# Designing a minibinder for an AbiEii/AbiGii family nucleotidyl transferase

The surface this binder covers combines exposed aromatic side chains, strands and loops rich in acidic and basic residues, and a small nonpolar stretch of helix. It belongs to a nucleotidyl transferase of the AbiEii/AbiGii toxin family, and the binder is a three-helix protein of 69 residues. Every structure and binding effect described here is computed, and none is measured.

Target sequence, possibly one domain of the protein: MQPIGEFLTGYRLKLANLQDFVLGIIYDKIDPTALLYGDTAIWRCYGGQRFSEDIDIYMRNNLLEEFINLLPKYGLKLTWRNNEFPSNVRIDNRDTSLLLESKEGNAESIIKPYFRVDGSPMTIGVLSPTELLTRKIEAYNGRRLIRDIYDIYILTRFLDPNDYTVKTRLSGFLNDISEPFDEGILSSLIYSGNSNLNFSIMLEYIKRWLDEI

Starting binder: IDDLLDPGYEFTDEDFFKVYKFFKDNGGDLFAEEYNELMVEYKDDQAALNKALKKLIRKFLKFLRRLRQ

Predicted starting complex, target first:
Amino acid sequence: MQPIGEFLTGYRLKLANLQDFVLGIIYDKIDPTALLYGDTAIWRCYGGQRFSEDIDIYMRNNLLEEFINLLPKYGLKLTWRNNEFPSNVRIDNRDTSLLLESKEGNAESIIKPYFRVDGSPMTIGVLSPTELLTRKIEAYNGRRLIRDIYDIYILTRFLDPNDYTVKTRLSGFLNDISEPFDEGILSSLIYSGNSNLNFSIMLEYIKRWLDEI
Amino acid sequence: IDDLLDPGYEFTDEDFFKVYKFFKDNGGDLFAEEYNELMVEYKDDQAALNKALKKLIRKFLKFLRRLRQ
Repeated sequence: MQPIGEFLTGYRLKLANLQDFVLGIIYDKIDPTALLYGDTAIWRCYGGQRFSEDIDIYMRNNLLEEFINLLPKYGLKLTWRNNEFPSNVRIDNRDTSLLLESKEGNAESIIKPYFRVDGSPMTIGVLSPTELLTRKIEAYNGRRLIRDIYDIYILTRFLDPNDYTVKTRLSGFLNDISEPFDEGILSSLIYSGNSNLNFSIMLEYIKRWLDEI
Repeated sequence: IDDLLDPGYEFTDEDFFKVYKFFKDNGGDLFAEEYNELMVEYKDDQAALNKALKKLIRKFLKFLRRLRQ
């Protein structure tokens, strides 16, 4: 198993390193109970092999303010933030720019290793694969992007096809599924693993995994 | 998003965020990567950044039409 950093160059490597640095500060200095979710959770905690840019995290608003106040100490700059929920902030170092979304709340979560660019683990809280699955189903139904199917395909590795919630939600999703708008982009996003993945292959795999074909 | 392409229109901070989300939500993953590179490349030259982003948005709208045909 090779570290993520062996597959990344240029912009992607610089941003992945900034993600590690930012999450390291958050979990070590600010909020060890923060919960990672979204595409980067699937990438770093669930064995995804596609590049992801953003951080999506549950943490309390007062702790987000603490984190923002610490940025200059670590050579980071807040370049933008919104005044709405969920909070979105843009954080720069010398080389790249990172968008972080933070919101308050709670969701079903588990403890998992987050793998850094160098392959070393950091133990964190992350949304459960069932919670991530539900959110990815909703995302695909709303925008029909191939990366959402890829993420569902990856999440099956951590799910039980006989679990009632999993089977019910995936069966309903697969029964009504439409093709993605952007299938051709997938090969540009995946940096390792099966380079021949497409919508049909992933869909057939998920259906067989559920024992529905 | 069409309003962002008007000649002489200067992007607000909220416009920059909206452009990024527009790429991410509409199959523009590679455009979002280029967006982030431009933000760093032109951090000290707002006029050049606006010009480069308008060009990138025009390219994406053409690309999006091909995706949705």

Each mutant is built on and compared with the current lead, the best design up to that point.

## The aromatic patches at target W80 and Y11

Should I worry about what D13G and E33L do to binding?

No, they are predicted to enhance it, and this mutant becomes the current lead. In the binder's first helix, D13 rests against target W80, whereas G13 makes a backbone hydrogen bond to it. In the second helix, L33 gives up the glutamate's salt bridge to target R12 but lies against Y11, R12 and F51. Leucine plausibly suits these aromatic neighbors and removes a repulsion with target E53, though either mutation could supply the gain.

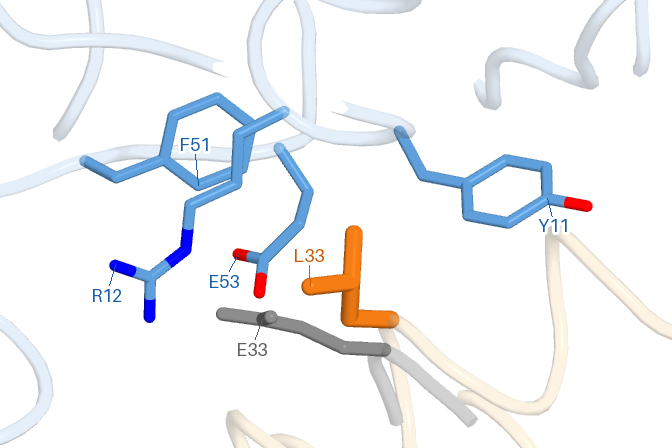
E33L beside target Y11, R12, F51 and E53, with the old side chain gray, the new one orange and target residues blue. In every panel, a dashed line is a polar contact in that particular model; the text counts only contacts that most of the models share.

Can the mutant with F17V and E37D out-bind the current lead?

No, it is predicted to fall far short. Binder F17 spans target W80, N88 and L99, and the smaller valine no longer reaches L99. Binder D37 stays against target Y11 and adds a hydrogen bond to it. The lost nonpolar contact is a likely cost, although F17V is not tested alone.

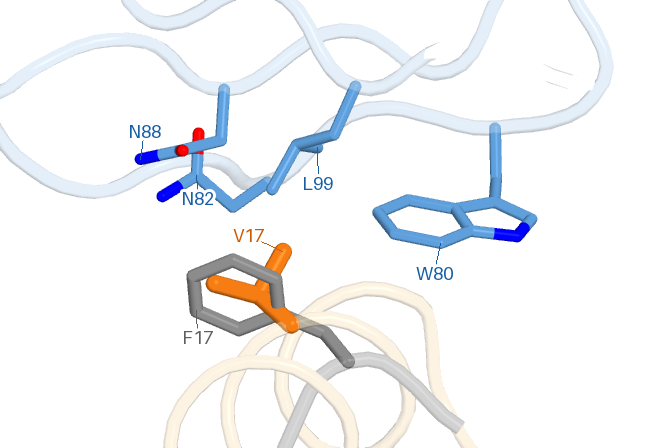
F17V with target W80, N82, N88 and L99.

Are E14Y and A32V likely to make the binder stickier?

No, it is expected to be less sticky. Binder Y14 leans on target W80 and removes an acid from beside E84, while V32 presses against target E53. However, binder L33 loses target R12, and binder N36 loses its hydrogen bond to R90. These losses may outweigh the new contacts, and valine offers the E53 carboxylate no polar partner.

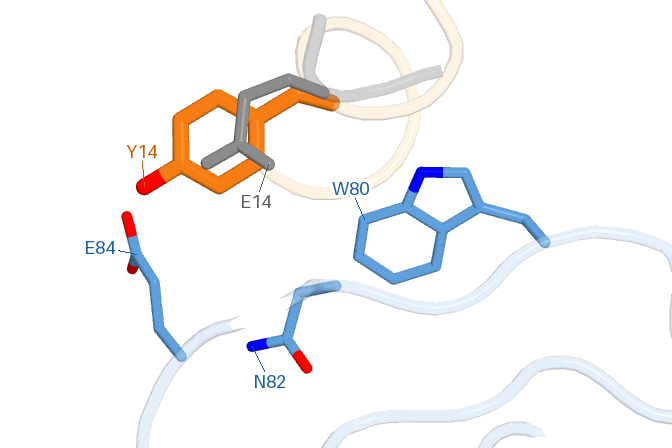
E14Y with target W80, N82 and E84.

## The second helix and its surroundings

Would E14D, L30E, A32S and R66K leave the binder binding any differently?

Yes, more strongly by prediction, and all four mutations carry forward. Binder L30 only grazes target R12 and S188, but E30 forms a salt bridge with R12. Binder S32 hydrogen-bonds to target E53, as Y20 and N36 now do too. The shorter D14 is no longer close to target E84, and K66, like the arginine before it, has no lasting contact. Better polar pairing is a reasonable explanation, but the credit is shared.

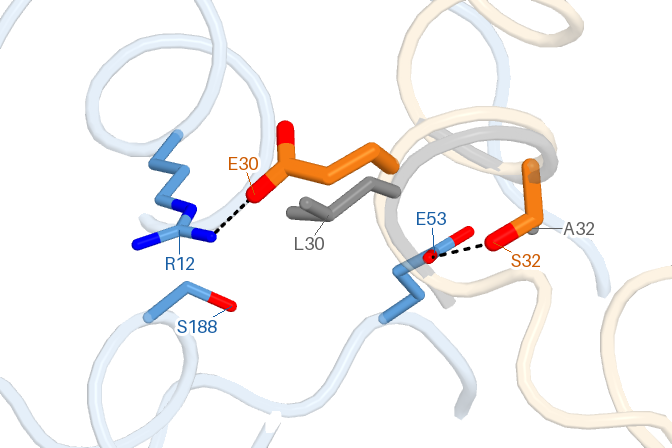
L30E and A32S with target R12, E53 and S188.

Could you tell me whether F11I and E37R improve affinity?

No, computed affinity holds about steady, and the current lead stays. Binder position 11 is in a loop and makes no regular contact with either side chain. Binder R37 lies against target Y11 as the glutamate does, which suggests that this contact depends little on charge. Elsewhere, small gains and losses appear to cancel.

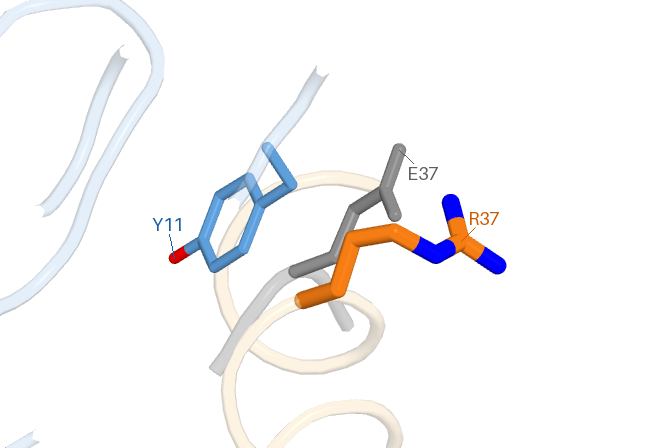
E37R beside target Y11.

Is the mutant with Y9H, Y35L, N36M and K43R predicted to be the better binder?

No, it is predicted to be much worse, with no reliable placement on the target. In the current lead, binder N36 hydrogen-bonds to target Y11, E53 and R90, and Y35 rests on R90. Methionine cannot reproduce that network, which may be the main problem. Binder loop positions 9 and 43 have no stable contacts to lose.

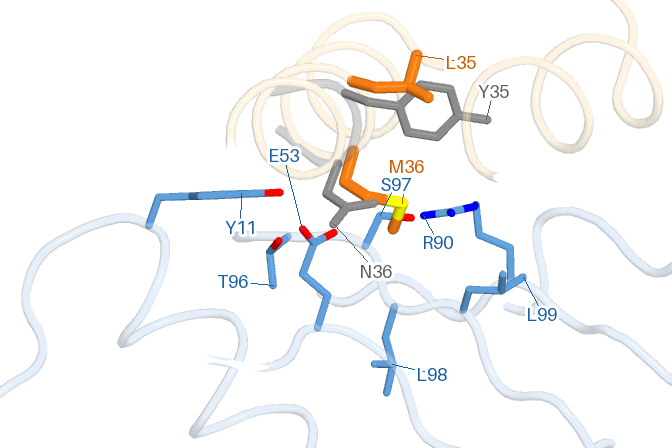
N36M and Y35L overlaid on the earlier pose, with target Y11, E53, R90 and S97.

Should I worry about what K24T, Y35D, E37M and V40L do to binding?

Yes, predicted binding worsens sharply, and the docking becomes uncertain. Binder K24 normally forms a salt bridge with target E53, which threonine cannot do. The other mutations alter the side chains touching target R90, Y11 and the loop around D95. With so much changed together, no single cause stands out.

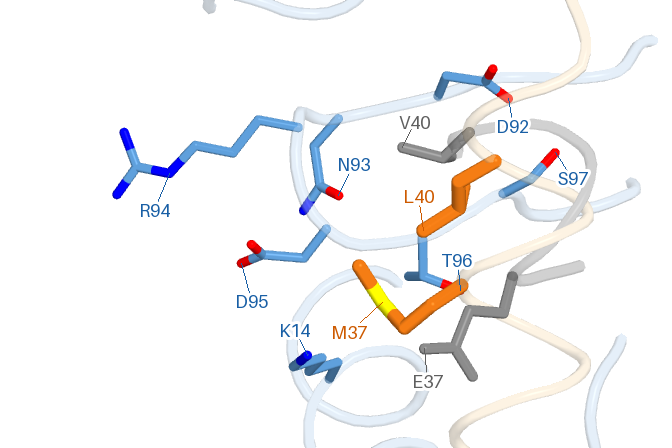
V40L and E37M overlaid on the earlier pose, with target K14, D92, D95, T96 and S97.

Can the mutant with D25M, S32K, E34L and Y35W out-bind the current lead?

No, it falls far short in the prediction and finds no convincing pose. Methionine at binder position 25 cannot keep the salt bridge with target R143. Much larger side chains replace binder S32, which bonds to target E53, and Y35, which touches R90. Binder E34 has no regular partner, so lost charge pairing and crowding at the other sites are likelier explanations.

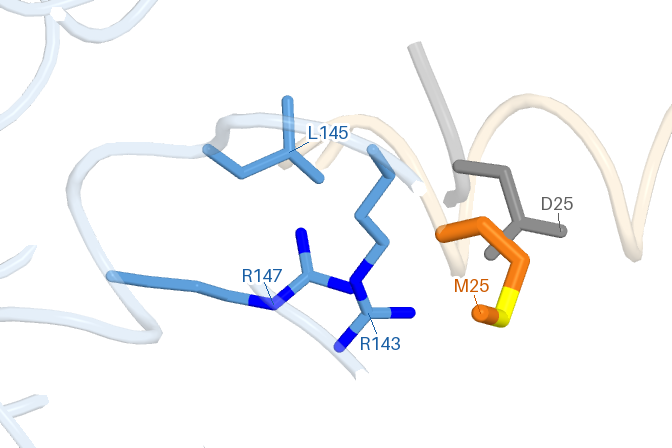
D25M overlaid on the earlier pose, with target R143, L145 and R147.

Are F17Y and L33W likely to make the binder stickier?

No, it is expected to be far less sticky, and its position is unresolved. Binder F17 sits against target W80, N88 and L99, and L33 against Y11, R12 and F51. An added hydroxyl at the first site or a bulky indole at the second may not fit.

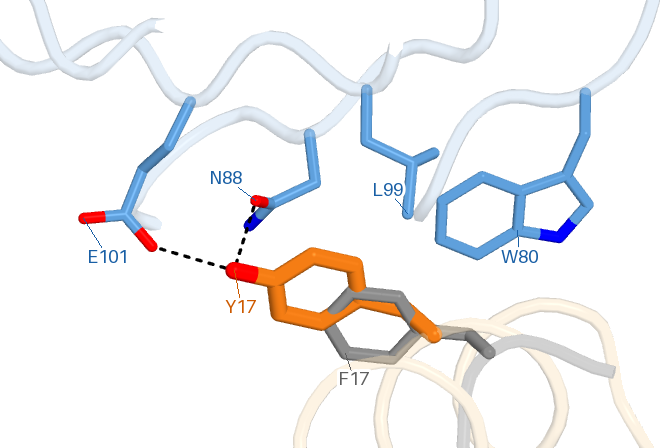
F17Y with target W80, N88, L99 and E101.

Would L33E and N36H leave the binder binding any differently?

Yes, it is modelled to bind more weakly. Restoring binder E33 recovers its salt bridge with target R12, but contact with F51 disappears and binder E30 loses its own bridge to R12. The two acids may compete for that arginine. Binder H36 keeps the hydrogen bonds to target Y11 and E53 but misses R90.

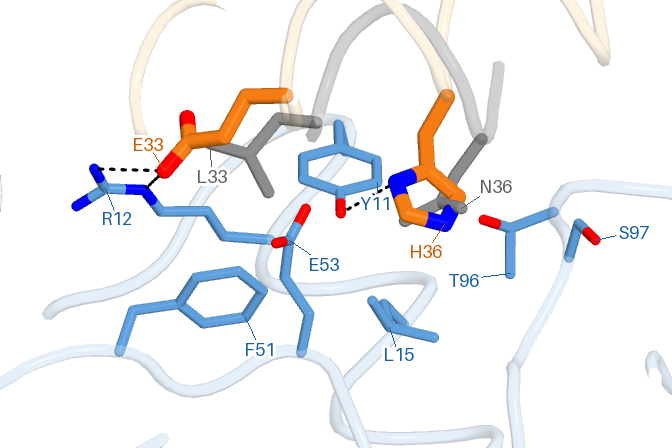
N36H and L33E with target Y11, R12, F51, E53 and S97.

Could you tell me whether Y35A and N36Q improve affinity?

No, computed affinity drops steeply. Binder A35 no longer reaches target R90. Binder Q36 still touches target S97 but loses the hydrogen bonds to Y11, E53 and R90. Glutamine carries the same amide as asparagine, so the loss suggests that reach matters here, though removing the neighboring tyrosine may contribute.

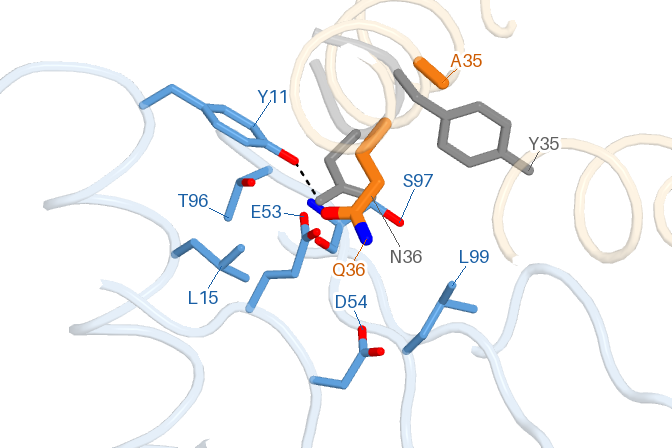
N36Q and Y35A with target Y11, E53, S97 and L99.

Is the mutant with S32P and L33W predicted to be the better binder?

No, it is predicted to be far worse. Binder P32 touches target E53 without the serine's hydrogen bond, and proline can distort a helix. Binder W33 keeps target Y11 but loses R12 and F51. The salt bridges from binder D29 to target R147 and from E30 to R12 also vanish, suggesting that this end of the helix sits poorly.

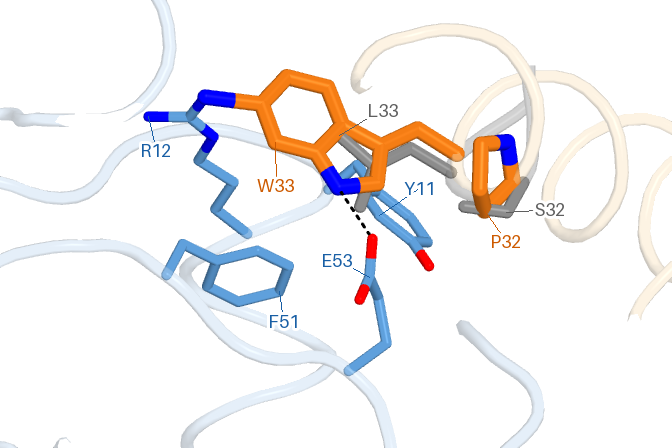
L33W and S32P with target Y11, R12, F51 and E53.

Should I worry about what D29S and V40M do to binding?

Yes, binding is predicted to worsen. Binder S29 cannot keep the aspartate's salt bridge with target R147 and only brushes L189. Binder M40 retains target D95 and T96 but loses the valine's contacts with D92 and S97. Binder L33 also comes away from target Y11 and F51, so the cost may extend along the helix.

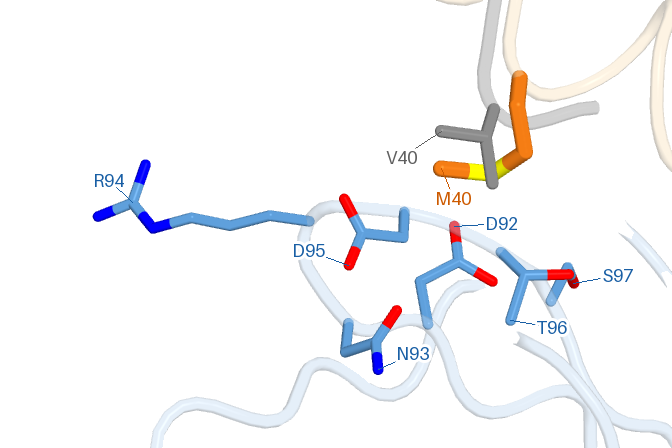
V40M with target D92, D95, T96 and S97.

## The first helix and the interface edges

Can the mutant with K21E and D29E out-bind the current lead?

No, it is predicted to fall well short, with no trustworthy pose. Binder K21 makes only slight contact with target L99, while D29 pairs with R147 and touches L189. Glutamate preserves the charge at position 29, so its extra length or the charge reversal at 21 could be responsible.

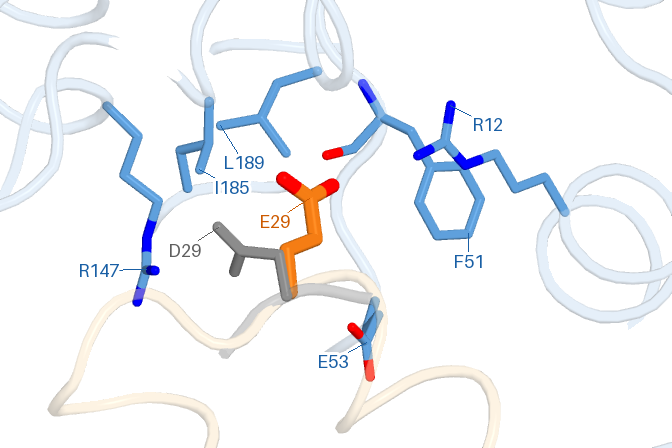
D29E overlaid on the earlier pose, with target E53, R147, I185 and L189.

Are K24R and F63I likely to make the binder stickier?

No, it is expected to be much less sticky and cannot be placed with confidence. Binder K24 pairs with target E53 while lying near the positive R147, a setting that may not accommodate arginine's broader head. Binder F63, in the third helix, hardly meets target I185, but replacing it could disturb the binder's own fold.

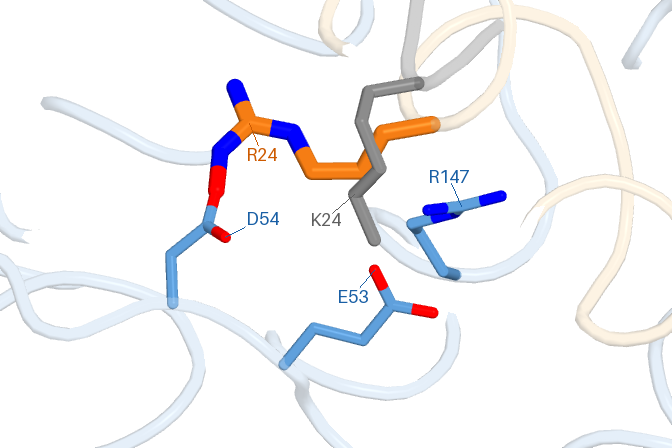
K24R with target E53, D54 and R147.

Would D14T and G27D leave the binder binding any differently?

Yes, far more weakly by prediction, and no dependable pose emerges. Binder D14 only skims target W80, and loop residue G27 only skims L145, D182 and I185. These light contacts explain little. Aspartate might repel target D182 or strain a turn that needs glycine.

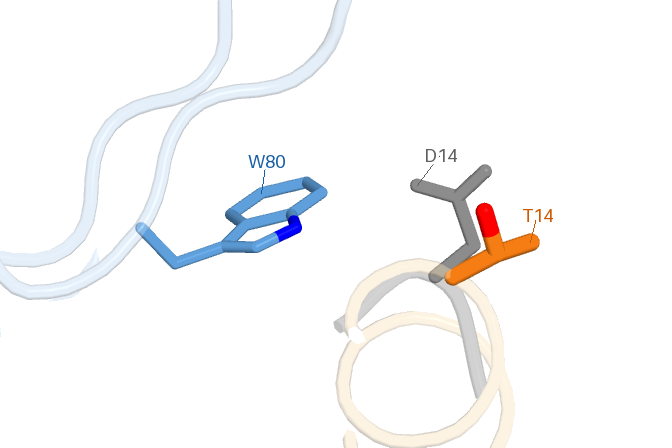
D14T overlaid on the earlier pose, beside target W80.

Could you tell me whether D14N, K21W, E37Y and R68F improve affinity?

No, computed affinity drops greatly, and the binder adopts a different pose. Binder W21 lies among target M1, Y46, F115 and F158, and N14 meets P3 and D118. Binder positions 37 and 68 lose target Y11 and F181. The new contacts belong to another surface, so they say little about the original site.

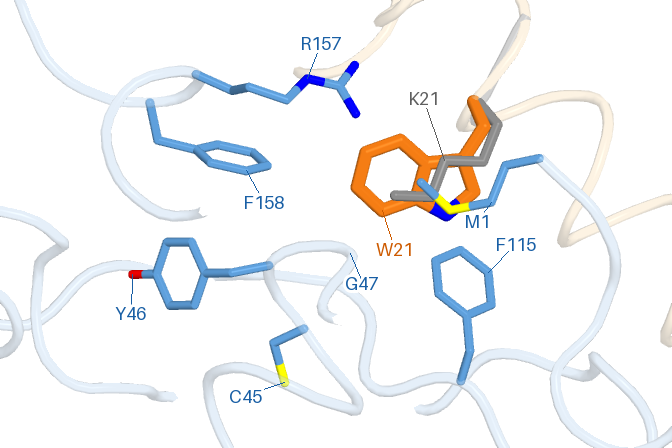
K21W with target M1, Y46, F115, R157 and F158, with the earlier binder overlaid on the mutant's pose.

Is the mutant with F16Q and K43R predicted to be the better binder?

Yes, it is predicted to be better, and it becomes the current lead. Binder K43 has no lasting contact, whereas R43 hydrogen-bonds to the backbone of target R94. Binder position 16 has no steady partner before or after, while D14 gains a hydrogen bond to target W80 and M39 settles against R90. The arginine may help anchor this edge, though its effect cannot be separated from F16Q.

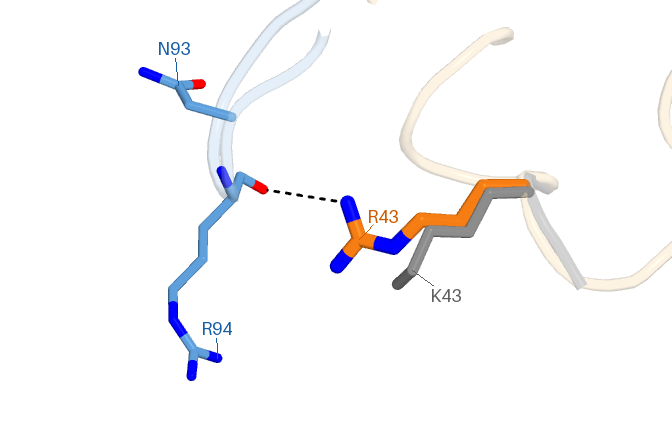
K43R with target N93 and R94.

## The whole interface

The best design overall carries D13G, E14D, F16Q, L30E, A32S, E33L, K43R and R66K. It is predicted to bind far better than the starting binder, with a confidently modelled interface.

Final binder: IDDLLDPGYEFTGDDQFKVYKFFKDNGGDEFSLEYNELMVEYRDDQAALNKALKKLIRKFLKFLRKLRQ

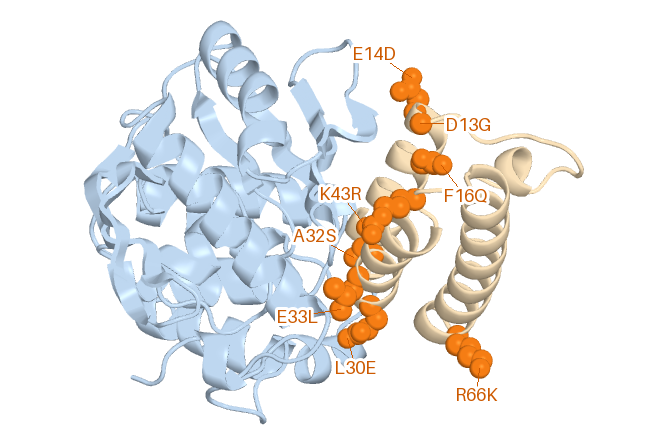
The final complex, with the target pale blue, the binder pale orange and side chains that differ from the start as orange spheres.

What does this target want from a binder?

Because the mutations come in groups, these preferences are inferences. The predictions favor nonpolar side chains of well-matched size: binder F17 against target W80, N88 and L99, L33 against Y11, R12 and F51, and V40 against D95, T96 and S97. Between them, they favor hydrogen-bond donors, with binder Y20, S32 and N36 gathered around target E53. Binder N36 also bonds to target R90, which Y35 rests against.

Charge pairing completes the predicted interface. Binder K24 meets target E53, and the acids D25, D29 and E30 meet R143, R147 and R12, respectively. At the edges, the favored design has G13 and D14 bonding to target W80 and R43 reaching the backbone of R94.

The predictions argue against tryptophan or a competing acid at binder position 33, proline at 32, and removing the salt bridges. Even conservative changes at 17, 24, 29 and 36 appear only in mutants with weaker predicted binding, so both the length and the chemistry of those side chains are worth preserving.